Side-chain preferences of a nanobody designed against BetI

The starting design was a 121-residue nanobody (VHH), modeled with its three CDRs and part of its framework lying against a largely helical surface of the HTH-type transcriptional regulator BetI. All structures and binding outcomes here were computed, not measured. Numbering runs sequentially along each chain and follows no antibody scheme.

Target sequence: MLCPGPRPRNAAATRTAILDAARERFAAESYDDVGMRDIARDVGVDAALISRYFGSKDDLFLAALDSCGDGSALMSGEKSDFGRRVAHEIVFEPKKAEKLKGMSIMLRSIGSAKAADMVQTTCTARFFGPLEDWLSGPDATVRARLLAGFIMGMSVSRELGGGSFNIEPAECEVMRDRLAPILQSLIDG

Starting design: EVQLLESGGGEVQPGGSLRLSCAASGFTVSEFLMHWYRQAPGKQREWVSTISRGGITFYASSVKGRFTISRDNAKNTLYLQMSSLRAEDTAVYYCAKISGDDDDDSDDYYWGQGTLVTVKP

Modelled complex:
Amino acid sequence: MLCPGPRPRNAAATRTAILDAARERFAAESYDDVGMRDIARDVGVDAALISRYFGSKDDLFLAALDSCGDGSALMSGEKSDFGRRVAHEIVFEPKKAEKLKGMSIMLRSIGSAKAADMVQTTCTARFFGPLEDWLSGPDATVRARLLAGFIMGMSVSRELGGGSFNIEPAECEVMRDRLAPILQSLIDG
Amino acid sequence: EVQLLESGGGEVQPGGSLRLSCAASGFTVSEFLMHWYRQAPGKQREWVSTISRGGITFYASSVKGRFTISRDNAKNTLYLQMSSLRAEDTAVYYCAKISGDDDDDSDDYYWGQGTLVTVKP
Repeated sequence: MLCPGPRPRNAAATRTAILDAARERFAAESYDDVGMRDIARDVGVDAALISRYFGSKDDLFLAALDSCGDGSALMSGEKSDFGRRVAHEIVFEPKKAEKLKGMSIMLRSIGSAKAADMVQTTCTARFFGPLEDWLSGPDATVRARLLAGFIMGMSVSRELGGGSFNIEPAECEVMRDRLAPILQSLIDG
Repeated sequence: EVQLLESGGGEVQPGGSLRLSCAASGFTVSEFLMHWYRQAPGKQREWVSTISRGGITFYASSVKGRFTISRDNAKNTLYLQMSSLRAEDTAVYYCAKISGDDDDDSDDYYWGQGTLVTVKP
């Protein structure tokens, strides 16, 4: 059972603890299998308190997705070096735990129509819309989806290998070098 | 059995306002994510706005700040309040909800018949 521990001292800390526990559950289990009671147990609160802070399970799921990031860092750098910078990040930089949780939640949503609907809504509002606006020019809708596909696909492939592509270090450099111009072409239009 | 009936469309001047309604039957509006989509002539349907079961709202960047999604649970009705309308808002507007029937290769959403909004130049 849960170890005894102090209750959070204020509403913001309690809300954050619930949100953290929700992210853990939704990253580890299918949406349909996660219960509000399970999350309440993880935090050491009454399930009614979760409903007070977030409303429904759907709203908690949406909050969990929202807290995992919105892709704004992708758009914050110079367009002219995007391909080089992002290819390097994909191949060499470890993913932060929050990004890995967001990825896991999105992938698990494939098996639930309700969860997939919520992920699609969140991704469109927080990622694809802003990215399409930032890209602008011909075929921005398509370029955004190709870009997202490369980033997600490469990230999933790497995580399936335990955080590595399981190739020689020199081959990782070749991968980055081949990937960079592909990504840059999606930016340049 | 599941039915969505949009109304409130019409002609309006630029800068004007309209309120669209979507009367639902065969399900309870407050139990689902409810969406507005639109389709301009010759274009694919595009997402406009969503309201969650708990009332969290989402908007496409093109309408944020100008459109407001809401619902009236007693009337089982979804609304879209549109203001500061522009020519590019001209489209047929549809409300939608997830069908939930993945096993039968059915459409992912139930759609209404649509209501036409025309913003005159």

Much of the interface gathered around target D117, which made hydrogen bonds with binder H35 and Y109 and lay against binder L33 and I98. Binder W47, T50 and F58 covered an uncharged patch formed by target L62, T121, T124 and A125. CDR2 met an acidic pair, with binder R53 forming a salt bridge to target D58, and binder S52, G54 and I56 engaging target D59. Binder S61, in the framework, added a hydrogen bond to target D133. This design was the current lead at the outset.

The first design carried L33P, replacing a CDR1 leucine that rested on target D117 and M118. As a result of the edit, predicted affinity toward the target was lost relative to the start. No reliable bound arrangement emerged, so there were no new contacts to read. Proline has less reach than leucine and restricts the backbone, and either property could have mattered.

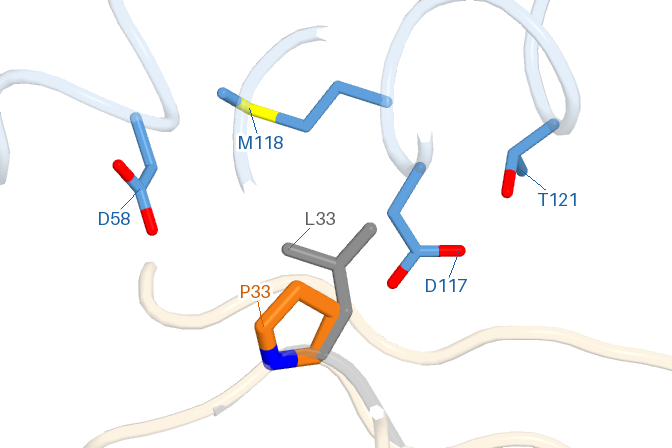
L33P laid onto the earlier design's pose, with the old side chain in gray, the new one in orange, and target D58, D117, M118 and T121 in blue. Each close-up shows one of several predicted models, with close polar atoms joined by dashes; the text counts only contacts that most of the models share.

I98P changed a CDR3 isoleucine that leaned on target D117. The edit weakened predicted binding, and the nanobody's placement became uncertain. Proline lacks a backbone amide hydrogen, so it may have disturbed the base of CDR3 as well as removing the branched side chain.

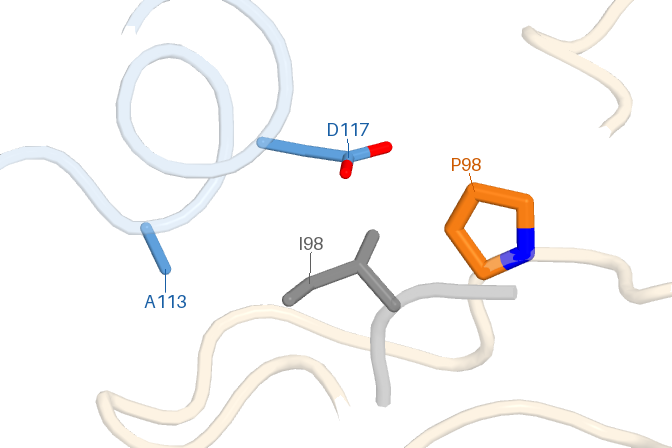
I98P beside target A113 and D117.

L33G removed the binder side chain that touched target D117 and M118. When this edit was modeled, it appeared to impair binding. The complex had no well-defined pose. Glycine offers no side chain for packing and loosens the backbone, which probably left this part of the interface poorly filled.

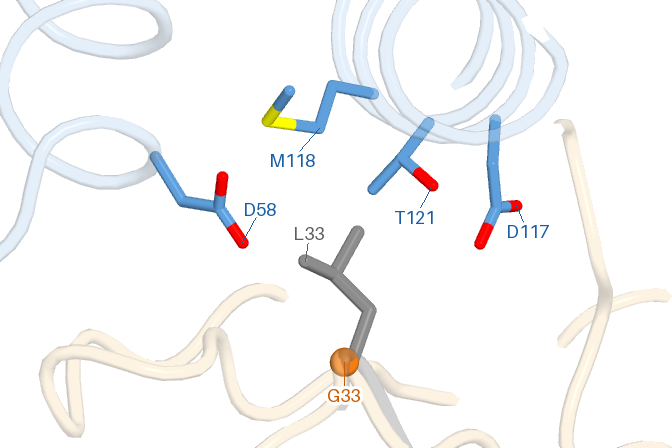
L33G superimposed on the earlier pose, with target D58, D117, M118 and T121.

G54S added a small side chain in CDR2, where the glycine backbone made a hydrogen bond to target D59. In the computational screen, it was predicted to weaken binding, and no dependable pose was found. Serine can make the same backbone bond in principle, but glycine adopts turn geometries that strain other residues, and the loop may have needed one of them.

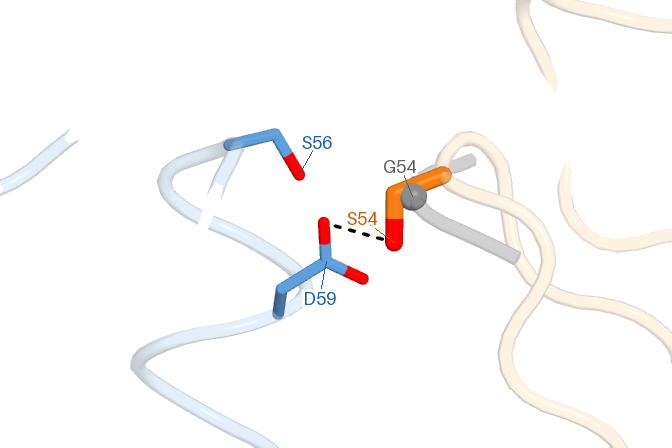
G54S near target S56 and D59.

L33Q put a polar amide in place of the leucine lying against target D117 and M118. Compared with the current lead, still the starting design, it was predicted to be weaker. The nanobody could not be placed with confidence. Glutamine is long enough to reach as far as leucine, which suggests that shape or nonpolar character mattered too.

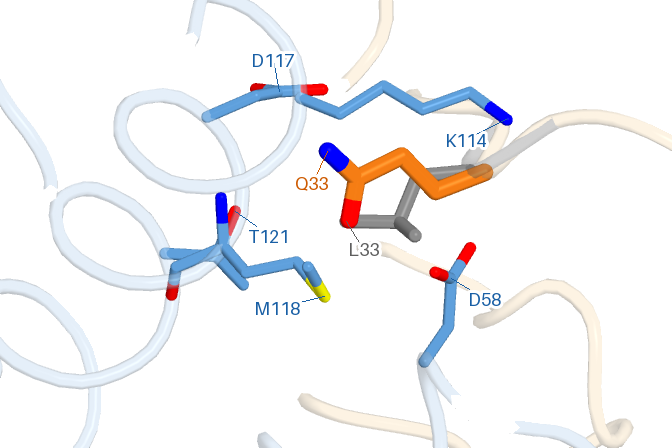
L33Q overlaid on the earlier pose, among target D58, K114, D117, M118 and T121.

L33R swapped the same leucine, with its contacts to target D117 and M118, for a long, positively charged residue. Due to this edit, the modeled interaction was undermined, leaving no trustworthy pose. Arginine might look attractive beside an aspartate, but any charge attraction apparently failed to make up for losing a compact hydrocarbon next to the methionine.

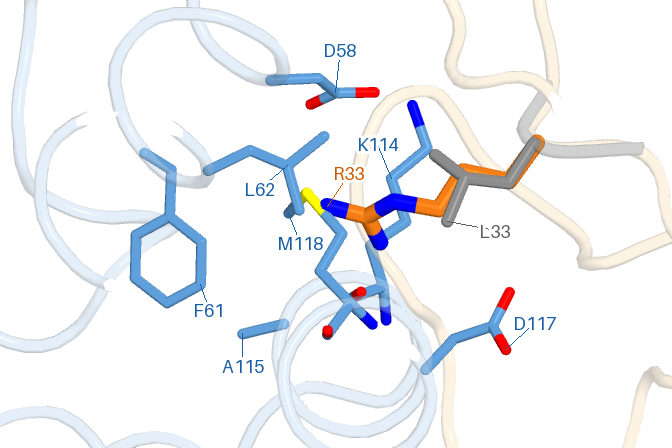
L33R laid onto the earlier pose, with surrounding target residues including D58, K114, D117 and M118.

T50D introduced a negative charge where a CDR2 threonine sat against target T121. As a result, computed affinity fell, and the bound geometry was unresolved. A likely reason is that aspartate is costly to strip of water, and the target threonine offered no opposite charge in return.

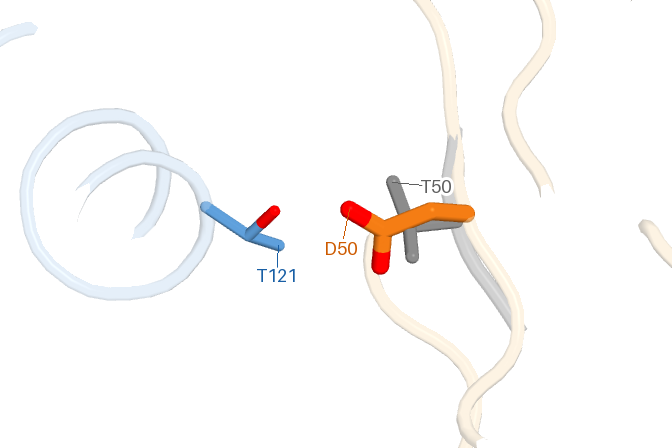
T50D superimposed on the earlier pose, next to target T121.

D107Y replaced a CDR3 aspartate that had no consistent contact with the target. The edit improved predicted binding, and this design became the current lead. The new tyrosine made a hydrogen bond to the backbone of target I110 and rested against target A116. Its length and its combination of ring and hydroxyl probably let it use a surface that aspartate could not. Elsewhere, binder D102 came close to target D32, a pairing of like charges that did not cancel the gain.

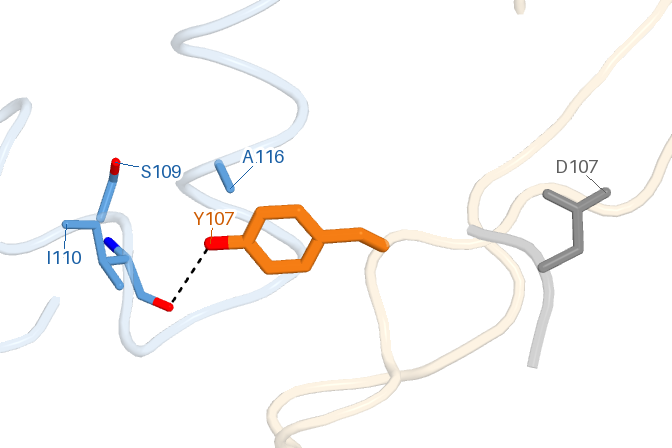
D107Y with the old binder laid onto the new pose, showing target S109, I110 and A116.

G54S was then made with Y107 in place, again altering the glycine whose backbone bonded to target D59. Modeled in this background, it appeared to impair binding severely. No convincing pose remained. The added CDR3 contact evidently could not compensate, consistent with CDR2 having its own need for glycine.

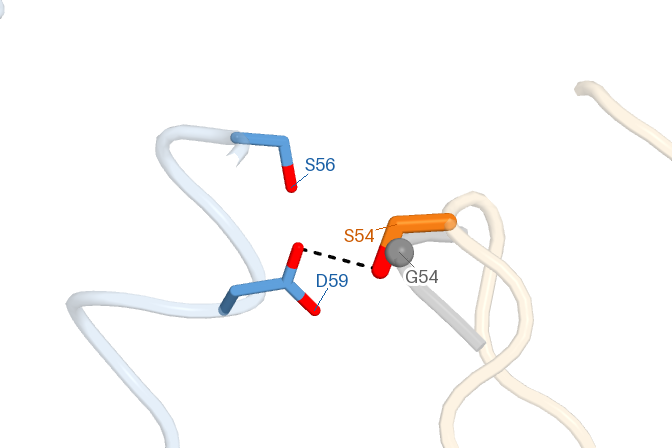
G54S with target S56 and D59 alongside.

L33N placed a short amide where the binder leucine met target D117 and M118. The screen predicted that it would greatly weaken binding relative to the current lead, and gave no clear placement. Asparagine is branched and roughly leucine's size, so the result pointed toward the loss of nonpolar packing as the cause.

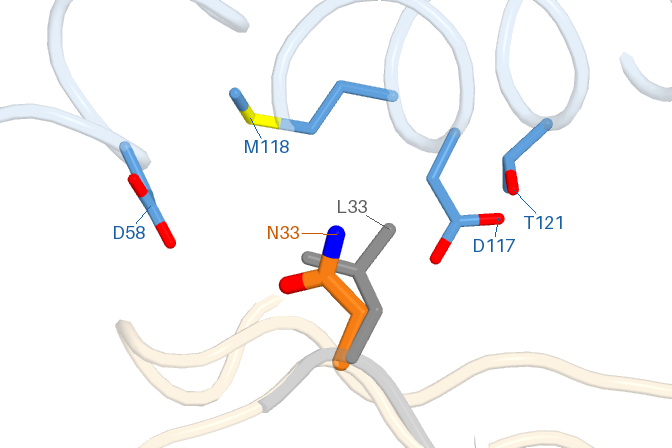
L33N overlaid on the earlier pose, with target D58, D117, M118 and T121.

Y109S shortened a CDR3 tyrosine that both lay against target D117 and made a hydrogen bond to it. Versus the current lead, predicted binding was far weaker. The model did not settle on a pose. Serine keeps a hydroxyl but holds it much closer to the backbone, so it probably could neither reach the aspartate nor replace the ring's surface.

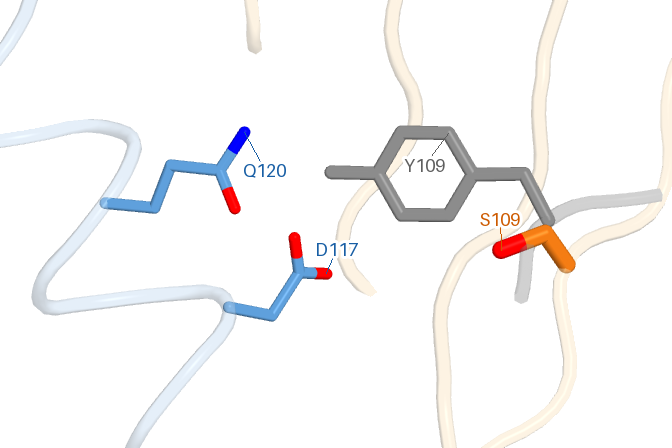
Y109S laid onto the earlier pose, near target D117 and Q120.

F32N changed a CDR1 phenylalanine that made no lasting contact with the target. Due to this edit, the predicted interaction was reinforced, and F32N/D107Y became the current lead. The asparagine made no regular target contact either, and binder R53 lost its salt bridge to target D58. The contacts therefore did not explain the gain, although an indirect effect on loop shape is possible.

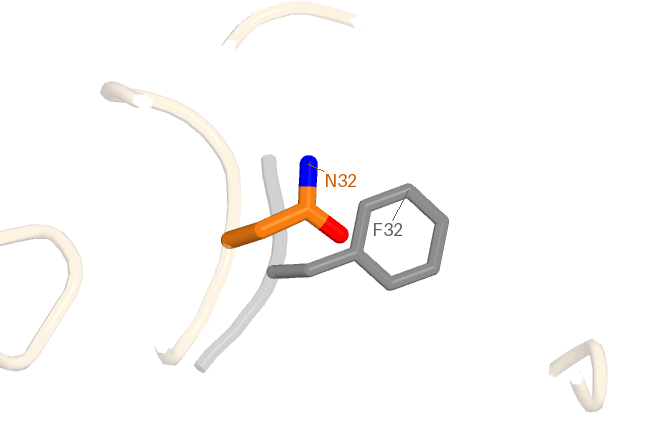
F32N, with no target residue close enough to be drawn.

F58Y added a hydroxyl to the CDR2 ring that covered target L62, T121 and A125. As a result of the edit, some predicted affinity was lost. The nanobody adopted a different pose, in which Y58 lay against target T16, A17 and D20 and made a hydrogen bond to D20. Those contacts belonged to another patch and should not be read as additions to the original ones. The original site may have lacked room or a partner for the hydroxyl.

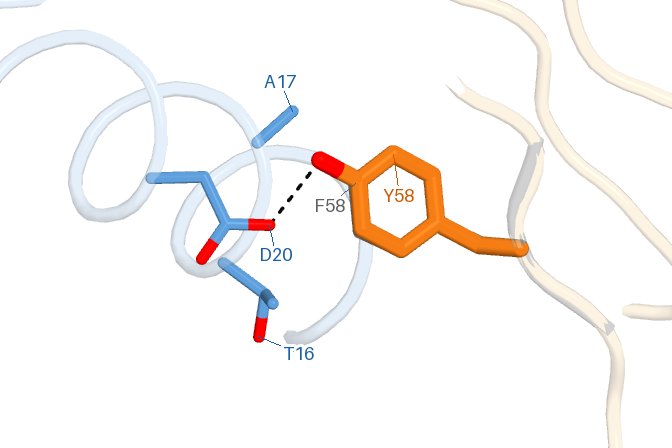
F58Y with the old binder superimposed on the new pose, showing target T16, A17 and D20.

G54N put asparagine at the CDR2 glycine that bonded through its backbone to target D59. The edit weakened modeled binding. Here too the pose changed, with N54 touching target D42 and forming a backbone-to-backbone hydrogen bond with it. Asparagine often stands in for glycine in turns, but like serine it seemed unable to preserve the arrangement at target D59, perhaps for lack of space.

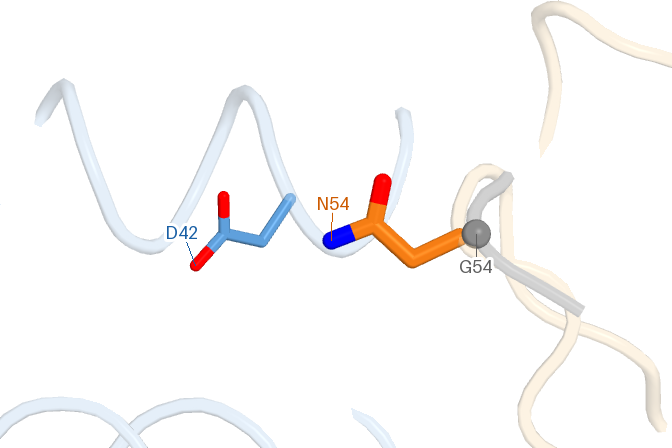
G54N with the old binder laid onto the new pose, beside target D42.

F58H substituted a smaller, more polar ring for the phenylalanine on target L62, T121 and A125. Once modeled, it appeared to impair binding greatly, and no credible pose was obtained. Together with the tyrosine result, this suggested that being aromatic was insufficient and that the patch preferred a wholly nonpolar ring.

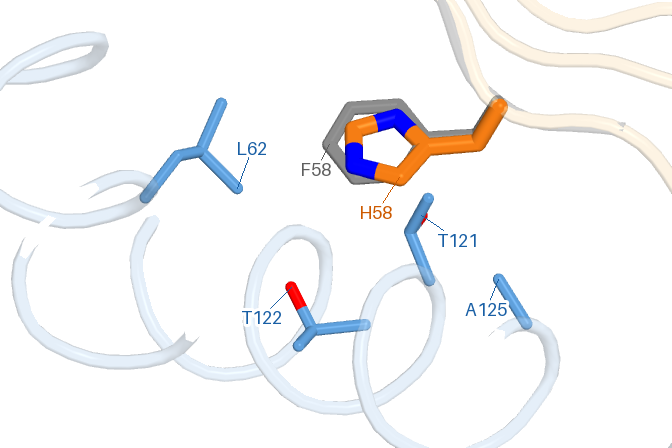
F58H overlaid on the earlier pose, with target L62, T121, T122 and A125.

I98L exchanged the CDR3 isoleucine, which in the current lead touched target A113 and D117, for its isomer. In the screen, it was predicted to strengthen binding by a large margin, and the edit was kept. Leucine lay against target A113 and K114, while binder Y107 gained contact with target S112. Binder D105 also came near the like-charged target D32. Moving the branch one carbon farther from the backbone probably gave a better fit against the helix and may have helped the rest of CDR3 settle.

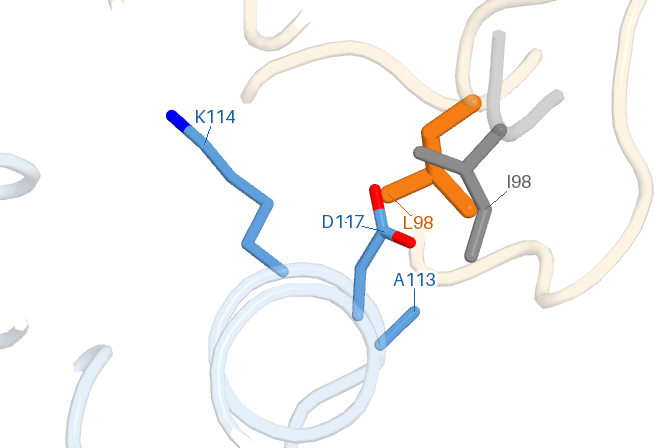
I98L with target A113, K114 and D117.

The best design overall was F32N/I98L/D107Y, predicted to bind far better than the start and modeled with a confident interface.

Final design: EVQLLESGGGEVQPGGSLRLSCAASGFTVSENLMHWYRQAPGKQREWVSTISRGGITFYASSVKGRFTISRDNAKNTLYLQMSSLRAEDTAVYYCAKLSGDDDDDSYDYYWGQGTLVTVKP

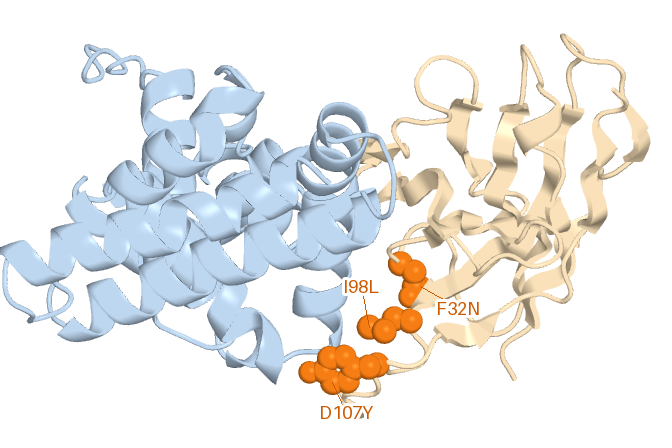
The whole final complex, with the target in pale blue, the binder in pale orange, and the side chains changed by F32N/I98L/D107Y as orange spheres.

Taken together, the predictions favored a binder that surrounded target D117 with hydrogen-bond partners, H35 and Y109, and placed nonpolar side chains nearby. Binder position 33 did best with leucine against target D117 and M118, ahead of proline, glycine, both amides and arginine. In CDR3, the preferred residues were leucine at 98 against target A113 and K114, tyrosine at 107 reaching the backbone of target I110 and covering S112, A113 and A116, and tyrosine over serine at 109. Asparagine was favored over phenylalanine at binder position 32, for no reason visible in the contacts.

On the uncharged patch around target T121 and A125, the predictions favored keeping binder F58 and T50, and beside target D59 they favored G54. Binder H35, W47, S52, R53 and S61 also made contacts in the final model, as did D102, in a salt bridge with target K114, and D105, bonded to the backbone of target A113. None of these seven was varied, so their preferences remain open. The changes to avoid, by these predictions, were added polarity or charge at binder positions 33, 50 and 58, proline at 33 or 98, serine or asparagine at 54, and loss of the tyrosine's reach at 109.